# Variants of a minibinder against a DUF739 protein

The target was a bacterial DUF739 domain-containing protein.

Target sequence: MIDVAKLKGKIAEKGTSQVKLAKILNITPKTFYDKMKKGVFTNIEIEMLVKELDIKNPMEIFFAD

Starting minibinder, 86 residues: MNPEKIARNAIAHVERNGSADLILRIMLRDAAAQPPDVRREMTRQTREAARESAGFDTRTPGGRRRQRRVLRRMLLSGSRMIAAAA

In silico complex, binder last:
């Protein structure tokens, strides 16, 4: 499962927002919030988040327990 | 963080999606963040795992078992290299 707390930490570290990321992923902010709450993103969405947030250790975030 | 749980979750993701591409790309990105000697070896292992995995017929249970074994070994080996370099 996705470690949402670490993902939120990366968002803050980069100085961006869930609304801006939703735009980059081409989904609504509501849909992004729901995905964060459920901890579920598609493969393409994960790749875009890893790239946009420059996540160096994505396994710890996206495949956490 | 439990690397065995992470590996299990990653492999389950591969089986749900029918592709190892995301996991392989993530491993290459993890490798790129490491010191040069670790980066070189992790990259080599990941590319080897990708070649082996591409050779298995994952339409069959035997091919899926071989893919899981290769990917698990790659994931756990990578986790150990990162921990040793930290």
């Amino acid at each position: 499962m996705i470690d949402v707390a670490k993902l939120k930490g990366k968002i803050a570290e980069k100085g961006t927002s869930q609304v801006k990321l939703a735009k980059i992923l081409n989904i609504t902010p509501k849909t992004f919030y729901d995905k964060m709450k459920k901890g579920v993103f598609t493969n393409i969405e994960i790749e875009m988040l890893v790239k946009e947030l420059d996540i160096k250790n994505p396994m710890e975030i996206f495949f956490a327990d | 963080m439990n690397p065995e749980k992470i590996a299990r979750n990653a492999i389950a993701h591969v089986e749900r999606n029918g592709s190892a591409d995301l996991i392989l790309r993530i491993m290459l990105r993890d490798a790129a963040a490491q010191p040069p000697d670790v980066r070189r070896e992790m990259t080599r292992q990941t590319r080897e795992a990708a070649r082996e995995s591409a050779g298995f017929d994952t339409r069959t249970p035997g091919g899926r078992r071989r893919q899981r074994r290769v990917l698990r070994r790659m994931l756990l080996s990578g986790s150990r290299m990162i921990a040793a370099a930290a």

The site spanned helices and loops in the target's C-terminal half. It included nonpolar Ile46, Val50, Pro58, Met59 and Phe63, polar Thr42, Asn43 and Asn57, and several charged residues.

All structures and binding effects described here were computed, and would need to be confirmed by experiment. Each variant was compared with its parent sequence, the best design up to that point. Mutated positions always belong to the binder.

## 1. Aspartate 30 to asparagine

Asp30, in binder helix 2, only grazed the target from Lys56 to Met59. With asparagine there, computed binding was essentially unchanged, and the parent sequence stayed. Asn30 made the same marginal contacts, suggesting that the charge mattered little, although binder Arg29 lost its hydrogen bonds to the target backbone.

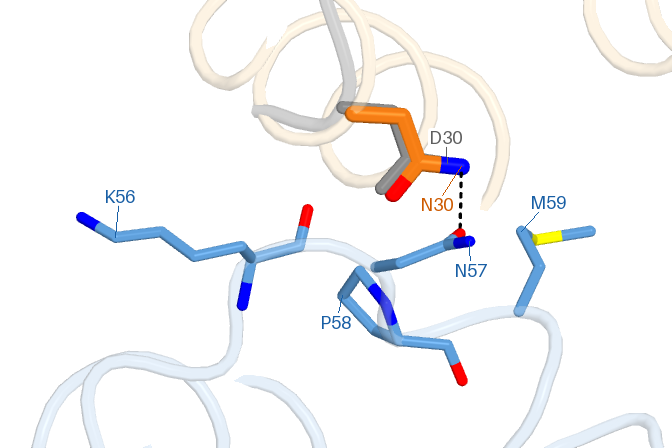
Aspartate 30 (gray) to asparagine (orange), with target Lys56, Asn57, Pro58 and Met59 in blue. Only one of the repeated predictions is pictured each time, with dashes for its possible hydrogen bonds; the text follows the consensus of the predictions, so the two can differ.

## 2. Asparagine 17 to glutamate

Asn17, in binder helix 1, scarcely reached target Asn43. Glutamate made the modelled interaction much stronger, and this variant became the parent sequence. Glu17 lay against target Thr42 and Asn43 and hydrogen-bonded to the Asn43 backbone, probably helped by its longer reach. Elsewhere, binder Asp30 gained a hydrogen bond to the backbone of target Met59.

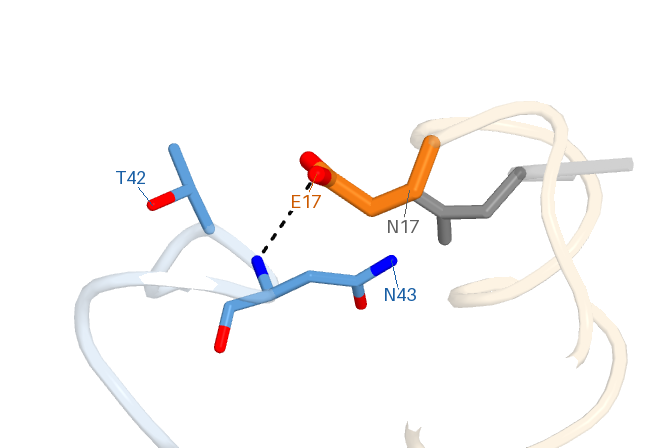
Asparagine 17 to glutamate, with target Thr42 and Asn43.

## 3. Glutamine 34 to methionine

Gln34 sat in a binder loop and brushed target Asn57. Computed binding held level with methionine, so the mutation was not kept. Met34 had no persistent target contact, which apparently left its nonpolar side chain little to contribute.

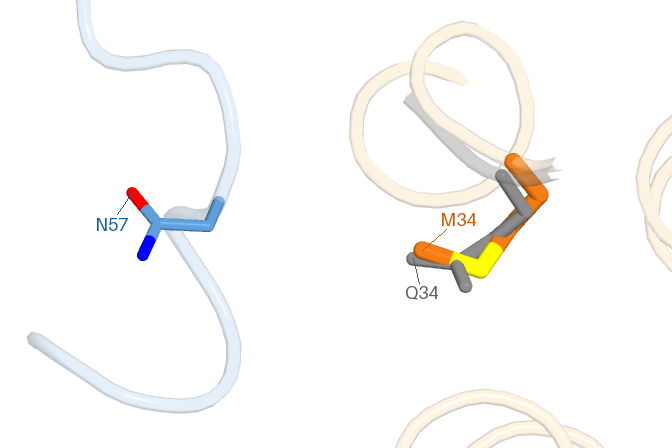
Glutamine 34 to methionine, with target Asn57.

## 4. Glutamate 17 to leucine

Binder Glu17 rested on target Thr42 and Asn43 and bonded to the Asn43 backbone. Computed binding went down with leucine, and glutamate was retained. Leu17 hardly met Asn43, and its side chain could not hydrogen-bond. Together with the original asparagine, this suggested that the position needed both reach and a polar tip.

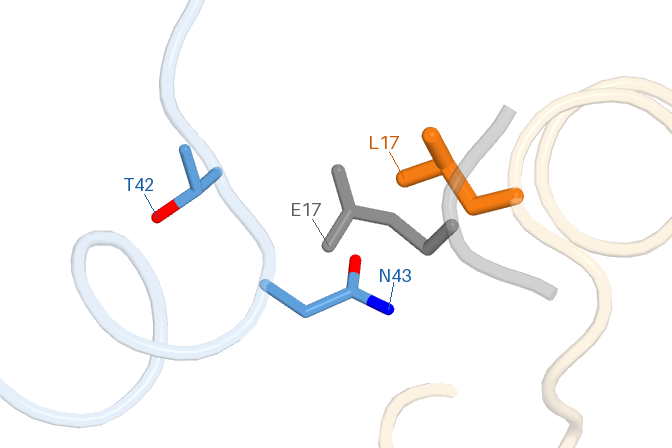
Glutamate 17 to leucine, with target Thr42 and Asn43.

## 5. Histidine 13 to tyrosine

His13, in binder helix 1, hydrogen-bonded to target Asn43 and leaned on Phe63. The mutation to tyrosine was computed to be unfavorable and was dropped. Tyr13 contacted target Ile46 and Phe63 but lost the bond to Asn43, as did neighboring binder Glu17. The larger ring may have disrupted this polar cluster.

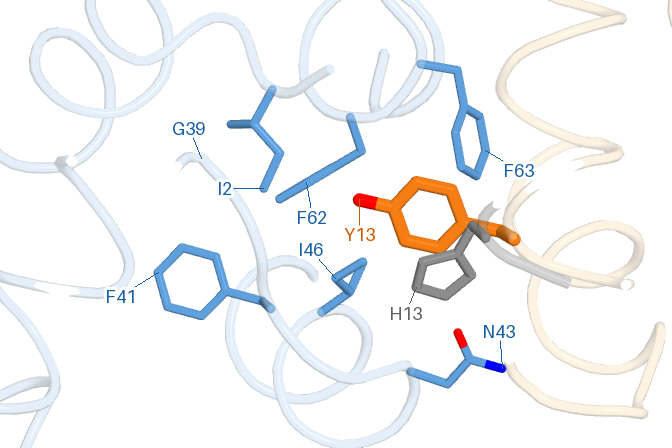
Histidine 13 to tyrosine, with target residues including Asn43, Ile46 and Phe63.

## 6. Aspartate 30 to serine

In this parent sequence, binder Asp30 contacted target Asn57 and Met59 and hydrogen-bonded to the Met59 backbone. The modelled interaction got weaker with serine, so aspartate stayed. Ser30 bonded to Asn57 but lost Met59. Since asparagine had been tolerated in the earlier parent, serine's shortness seemed a likelier cause than its lack of charge.

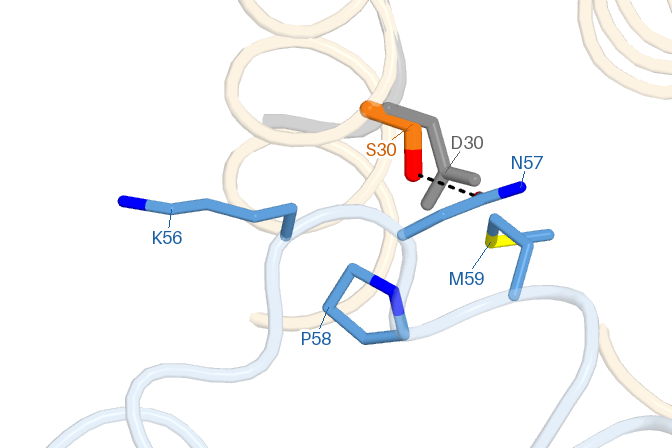
Aspartate 30 to serine, with target Lys56, Asn57, Pro58 and Met59.

## 7. Lysine 5 to arginine

Lys5, in binder helix 1, lay against target Asp65. Arginine left computed binding about the same and was not adopted. It kept the contact and added a salt bridge to Asp65, perhaps worth little because water competes for charged groups at a chain end.

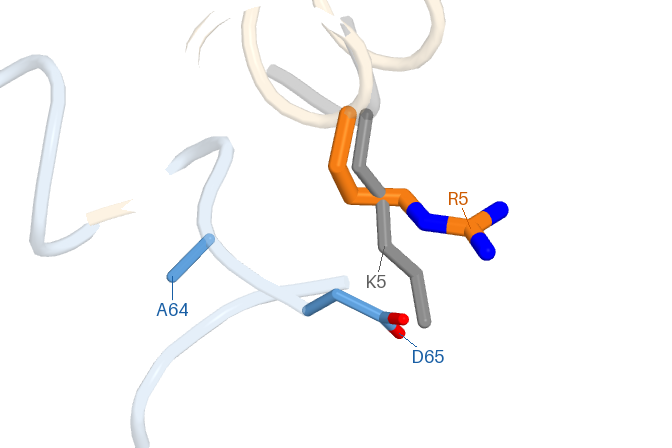
Lysine 5 to arginine, with target Ala64 and Asp65.

## 8. Arginine 29 to tyrosine

Arg29, in binder helix 2, contacted target Val50 and Pro58, formed a salt bridge with Asp54 and hydrogen-bonded to the Ile55 backbone, close to the like charge of Lys56. Computed binding went down sharply with tyrosine, which was discarded. Tyr29 preserved the nonpolar contacts but neither polar interaction, pointing to those as the costly loss.

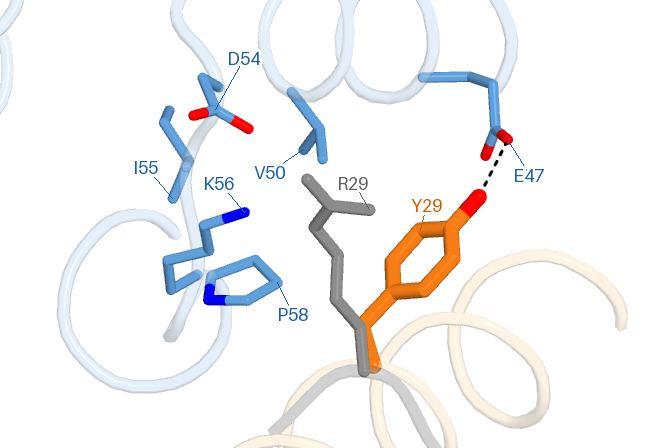
Arginine 29 to tyrosine, with target residues including Val50, Asp54, Ile55 and Pro58.

## 9. Arginine 29 to glutamine

Glutamine replaced the same binder arginine, which reached target Asp54 and Ile55 while touching Val50 and Pro58. The modelled interaction became weaker, and the parent sequence stood. Gln29 held only Pro58. A shorter, neutral side chain apparently could not stand in for arginine, despite being polar.

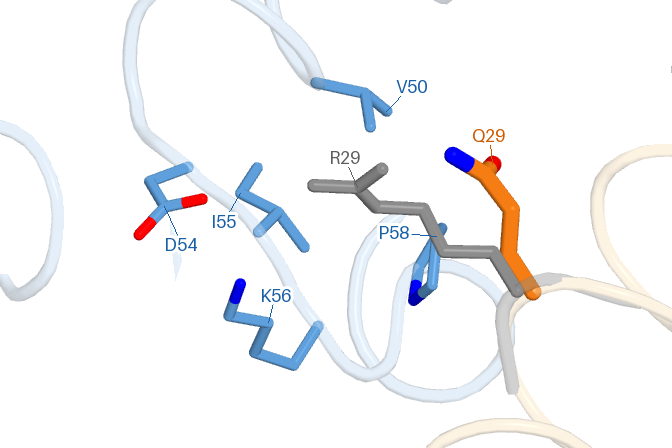
Arginine 29 to glutamine, with target Val50, Asp54, Ile55, Lys56 and Pro58.

## 10. Isoleucine 6 to alanine

Ile6, in binder helix 1, nestled against target Met59 and Phe63. Alanine was computed to be strongly unfavorable, so isoleucine remained. Ala6 only skimmed these residues, probably leaving the hydrophobic patch poorly covered. Binder Asn9 and Asp30 also lost their hydrogen bonds to the target backbone at Phe63 and Met59, respectively.

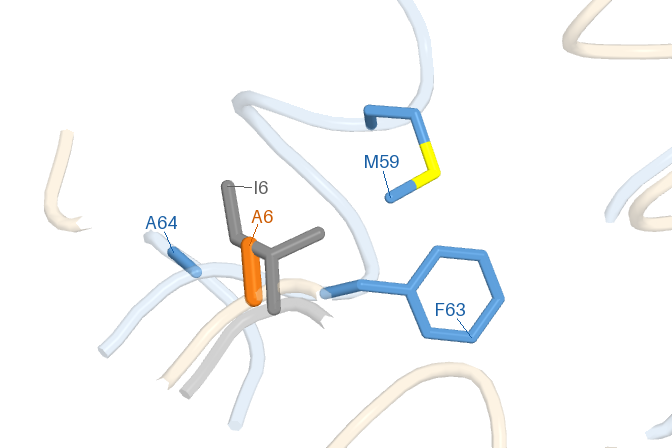
Isoleucine 6 to alanine, with target Met59, Phe63 and Ala64.

## 11. Serine 79 to glutamate

Ser79, in binder helix 4, made glancing contact with target Met59. With glutamate, computed binding went down, and the variant was set aside. Glu79 remained marginal to Met59, while binder Leu-free packing elsewhere shifted: Ile26 lost target Phe63, and Arg29 lost target Val50 and the Asp54 salt bridge. Those losses, or a charge beside a nonpolar patch, may have outweighed the contacts gained by binder Met1 and Ile23.

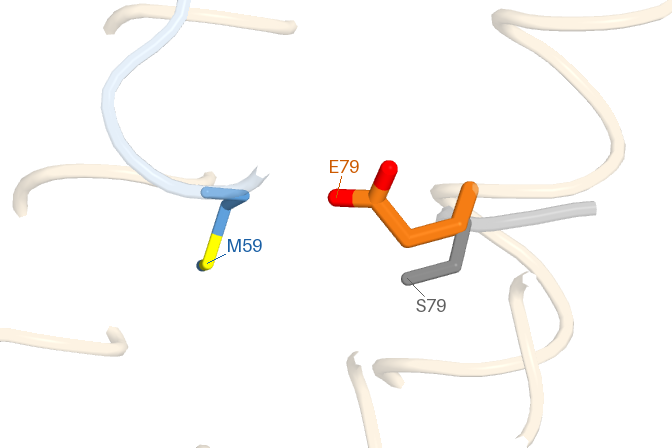
Serine 79 to glutamate, with target Met59.

## 12. Arginine 29 to tryptophan

Tryptophan took the place of binder Arg29, the partner of target Asp54 and the Ile55 backbone. The mutation was computed to be unfavorable and was not carried forward. Like tyrosine, Trp29 covered target Val50 and Pro58 without the polar interactions, suggesting that bulk could not replace them. The contacts did not explain why tyrosine cost more.

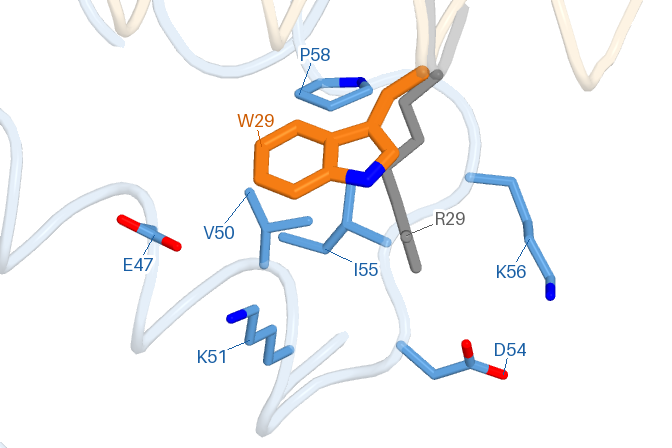
Arginine 29 to tryptophan, with target residues including Val50, Asp54, Ile55 and Pro58.

## 13. Arginine 29 to glutamate

This mutation reversed the charge of binder Arg29, which paired with target Asp54 and lay near Lys56. The modelled interaction got much weaker, and arginine was kept. Glu29 contacted only target Pro58. Besides losing the salt bridge and backbone bond, it was probably repelled by Asp54.

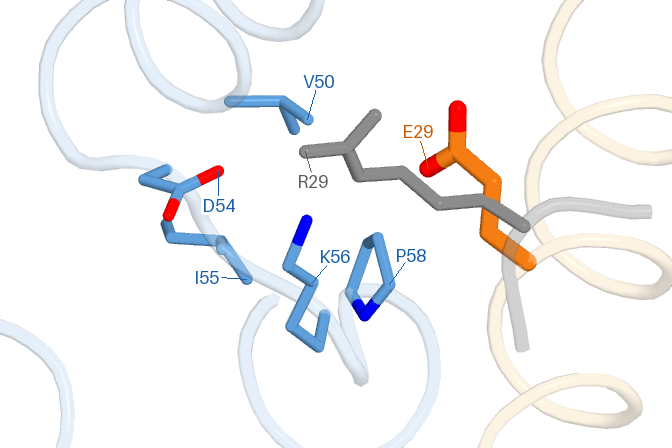
Arginine 29 to glutamate, with target Val50, Asp54, Ile55, Lys56 and Pro58.

## 14. Isoleucine 26 to leucine

Ile26, in binder helix 2, sat against target Pro58, Met59 and Phe63. Computed binding went up with leucine, giving a new parent sequence. Leu26 kept Pro58 and Phe63, while both it and binder Ile6 lost Met59. The contacts did not account for the gain, though leucine's different branching and greater helix preference may have helped.

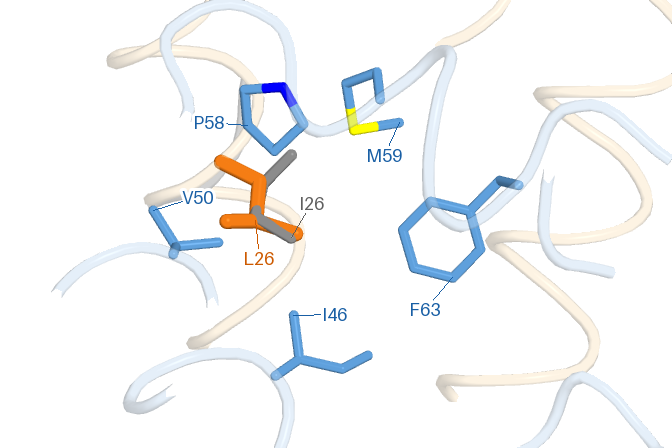
Isoleucine 26 to leucine, with target Ile46, Val50, Pro58, Met59 and Phe63.

## 15. Arginine 29 to leucine

Binder Arg29 still engaged target Val50, Asp54, Ile55 and Pro58. Leucine made the modelled interaction weaker and was not kept. Leu29 retained only Pro58. Like every other replacement here, it lacked the salt bridge and backbone hydrogen bond, the likeliest shared cause.

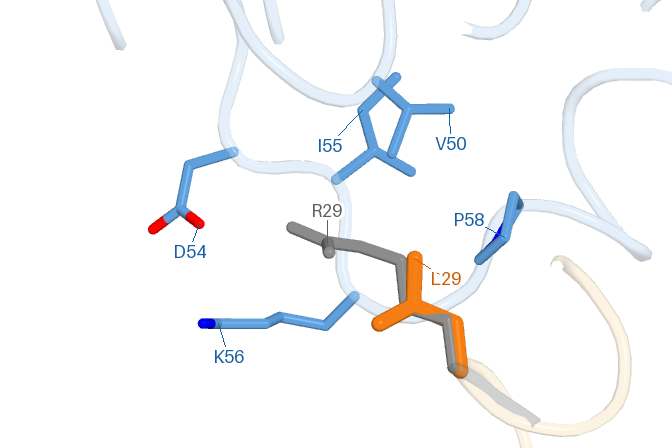
Arginine 29 to leucine, with target Val50, Asp54, Ile55, Lys56 and Pro58.

## 16. Serine 79 to leucine

Binder Ser79 had no lasting target contact in this parent sequence. Leucine was computed to be favorable and was carried forward. Leu79 itself only brushed target Met59, but binder Ile6 gained contact with target Met59 and Glu60, and a hydrogen bond from binder Asn9 moved from the backbone of target Asp65 to that of Ala64. A nonpolar residue here may have supported the neighboring interface better than serine or glutamate.

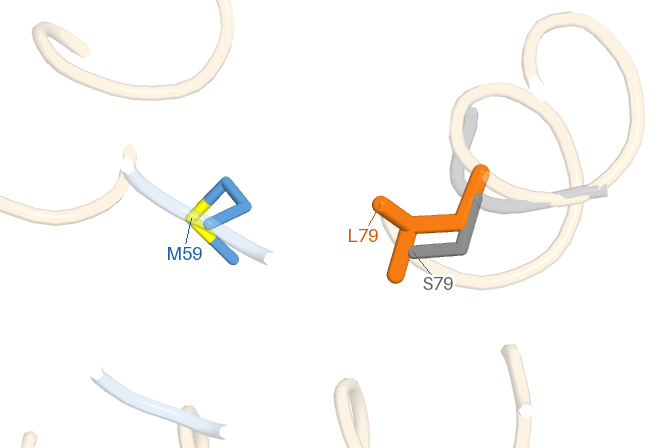
Serine 79 to leucine, with target Met59.

## 17. Leucine 22 to phenylalanine

Leu22, in binder helix 2, fitted against target Asn43, Ile46 and Glu47. Computed binding went down with phenylalanine, so leucine stayed. Phe22 touched the same residues, but binder His13 lost target Thr42, and binder Glu17 lost its bond to the Asn43 backbone. The ring may have crowded that region.

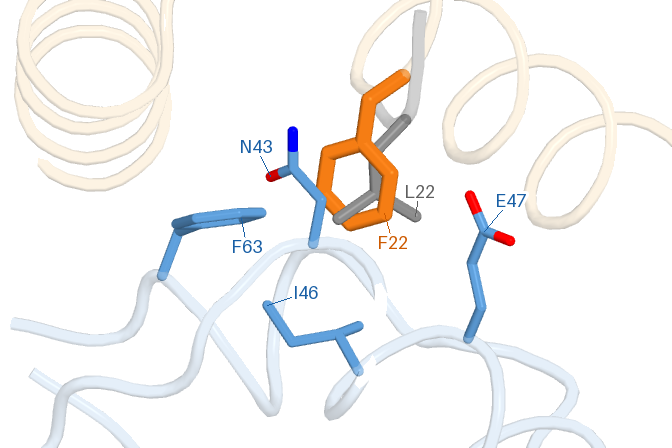
Leucine 22 to phenylalanine, with target Asn43, Ile46, Glu47 and Phe63.

## The best design and what the predictions favored

Variant 16 was the best overall, with a much stronger modelled interaction than the starting design and a confidently predicted interface. It combined asparagine 17 to glutamate, isoleucine 26 to leucine and serine 79 to leucine.

Final sequence: MNPEKIARNAIAHVEREGSADLILRLMLRDAAAQPPDVRREMTRQTREAARESAGFDTRTPGGRRRQRRVLRRMLLSGLRMIAAAA

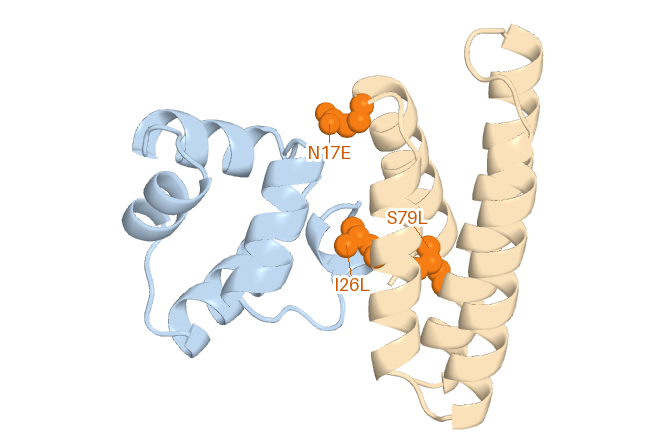
The final complex, with the target pale blue, the binder pale orange and side chains that differ from the start as orange spheres.

The predictions favored a nonpolar face over target Pro58, Met59 and Phe63, supplied by binder Ile6, Ala10, Ile23, Leu26 and Met27, with Leu79 at its edge. Around it, they favored polar side chains that reached the target backbone: binder Glu17 to Asn43, Arg29 to Ile55 and Asp30 to Met59. Arg29 also paired with target Asp54 and outranked every replacement tried. Binder Asn9 and Arg25 made further polar contacts but were never varied.

The changes to avoid, according to the predictions, were shrinking binder Ile6 or Asp30, replacing Arg29, placing a short or nonpolar residue at position 17, adding a negative charge at 79, and putting larger aromatic side chains at His13 or Leu22, beside target Asn43.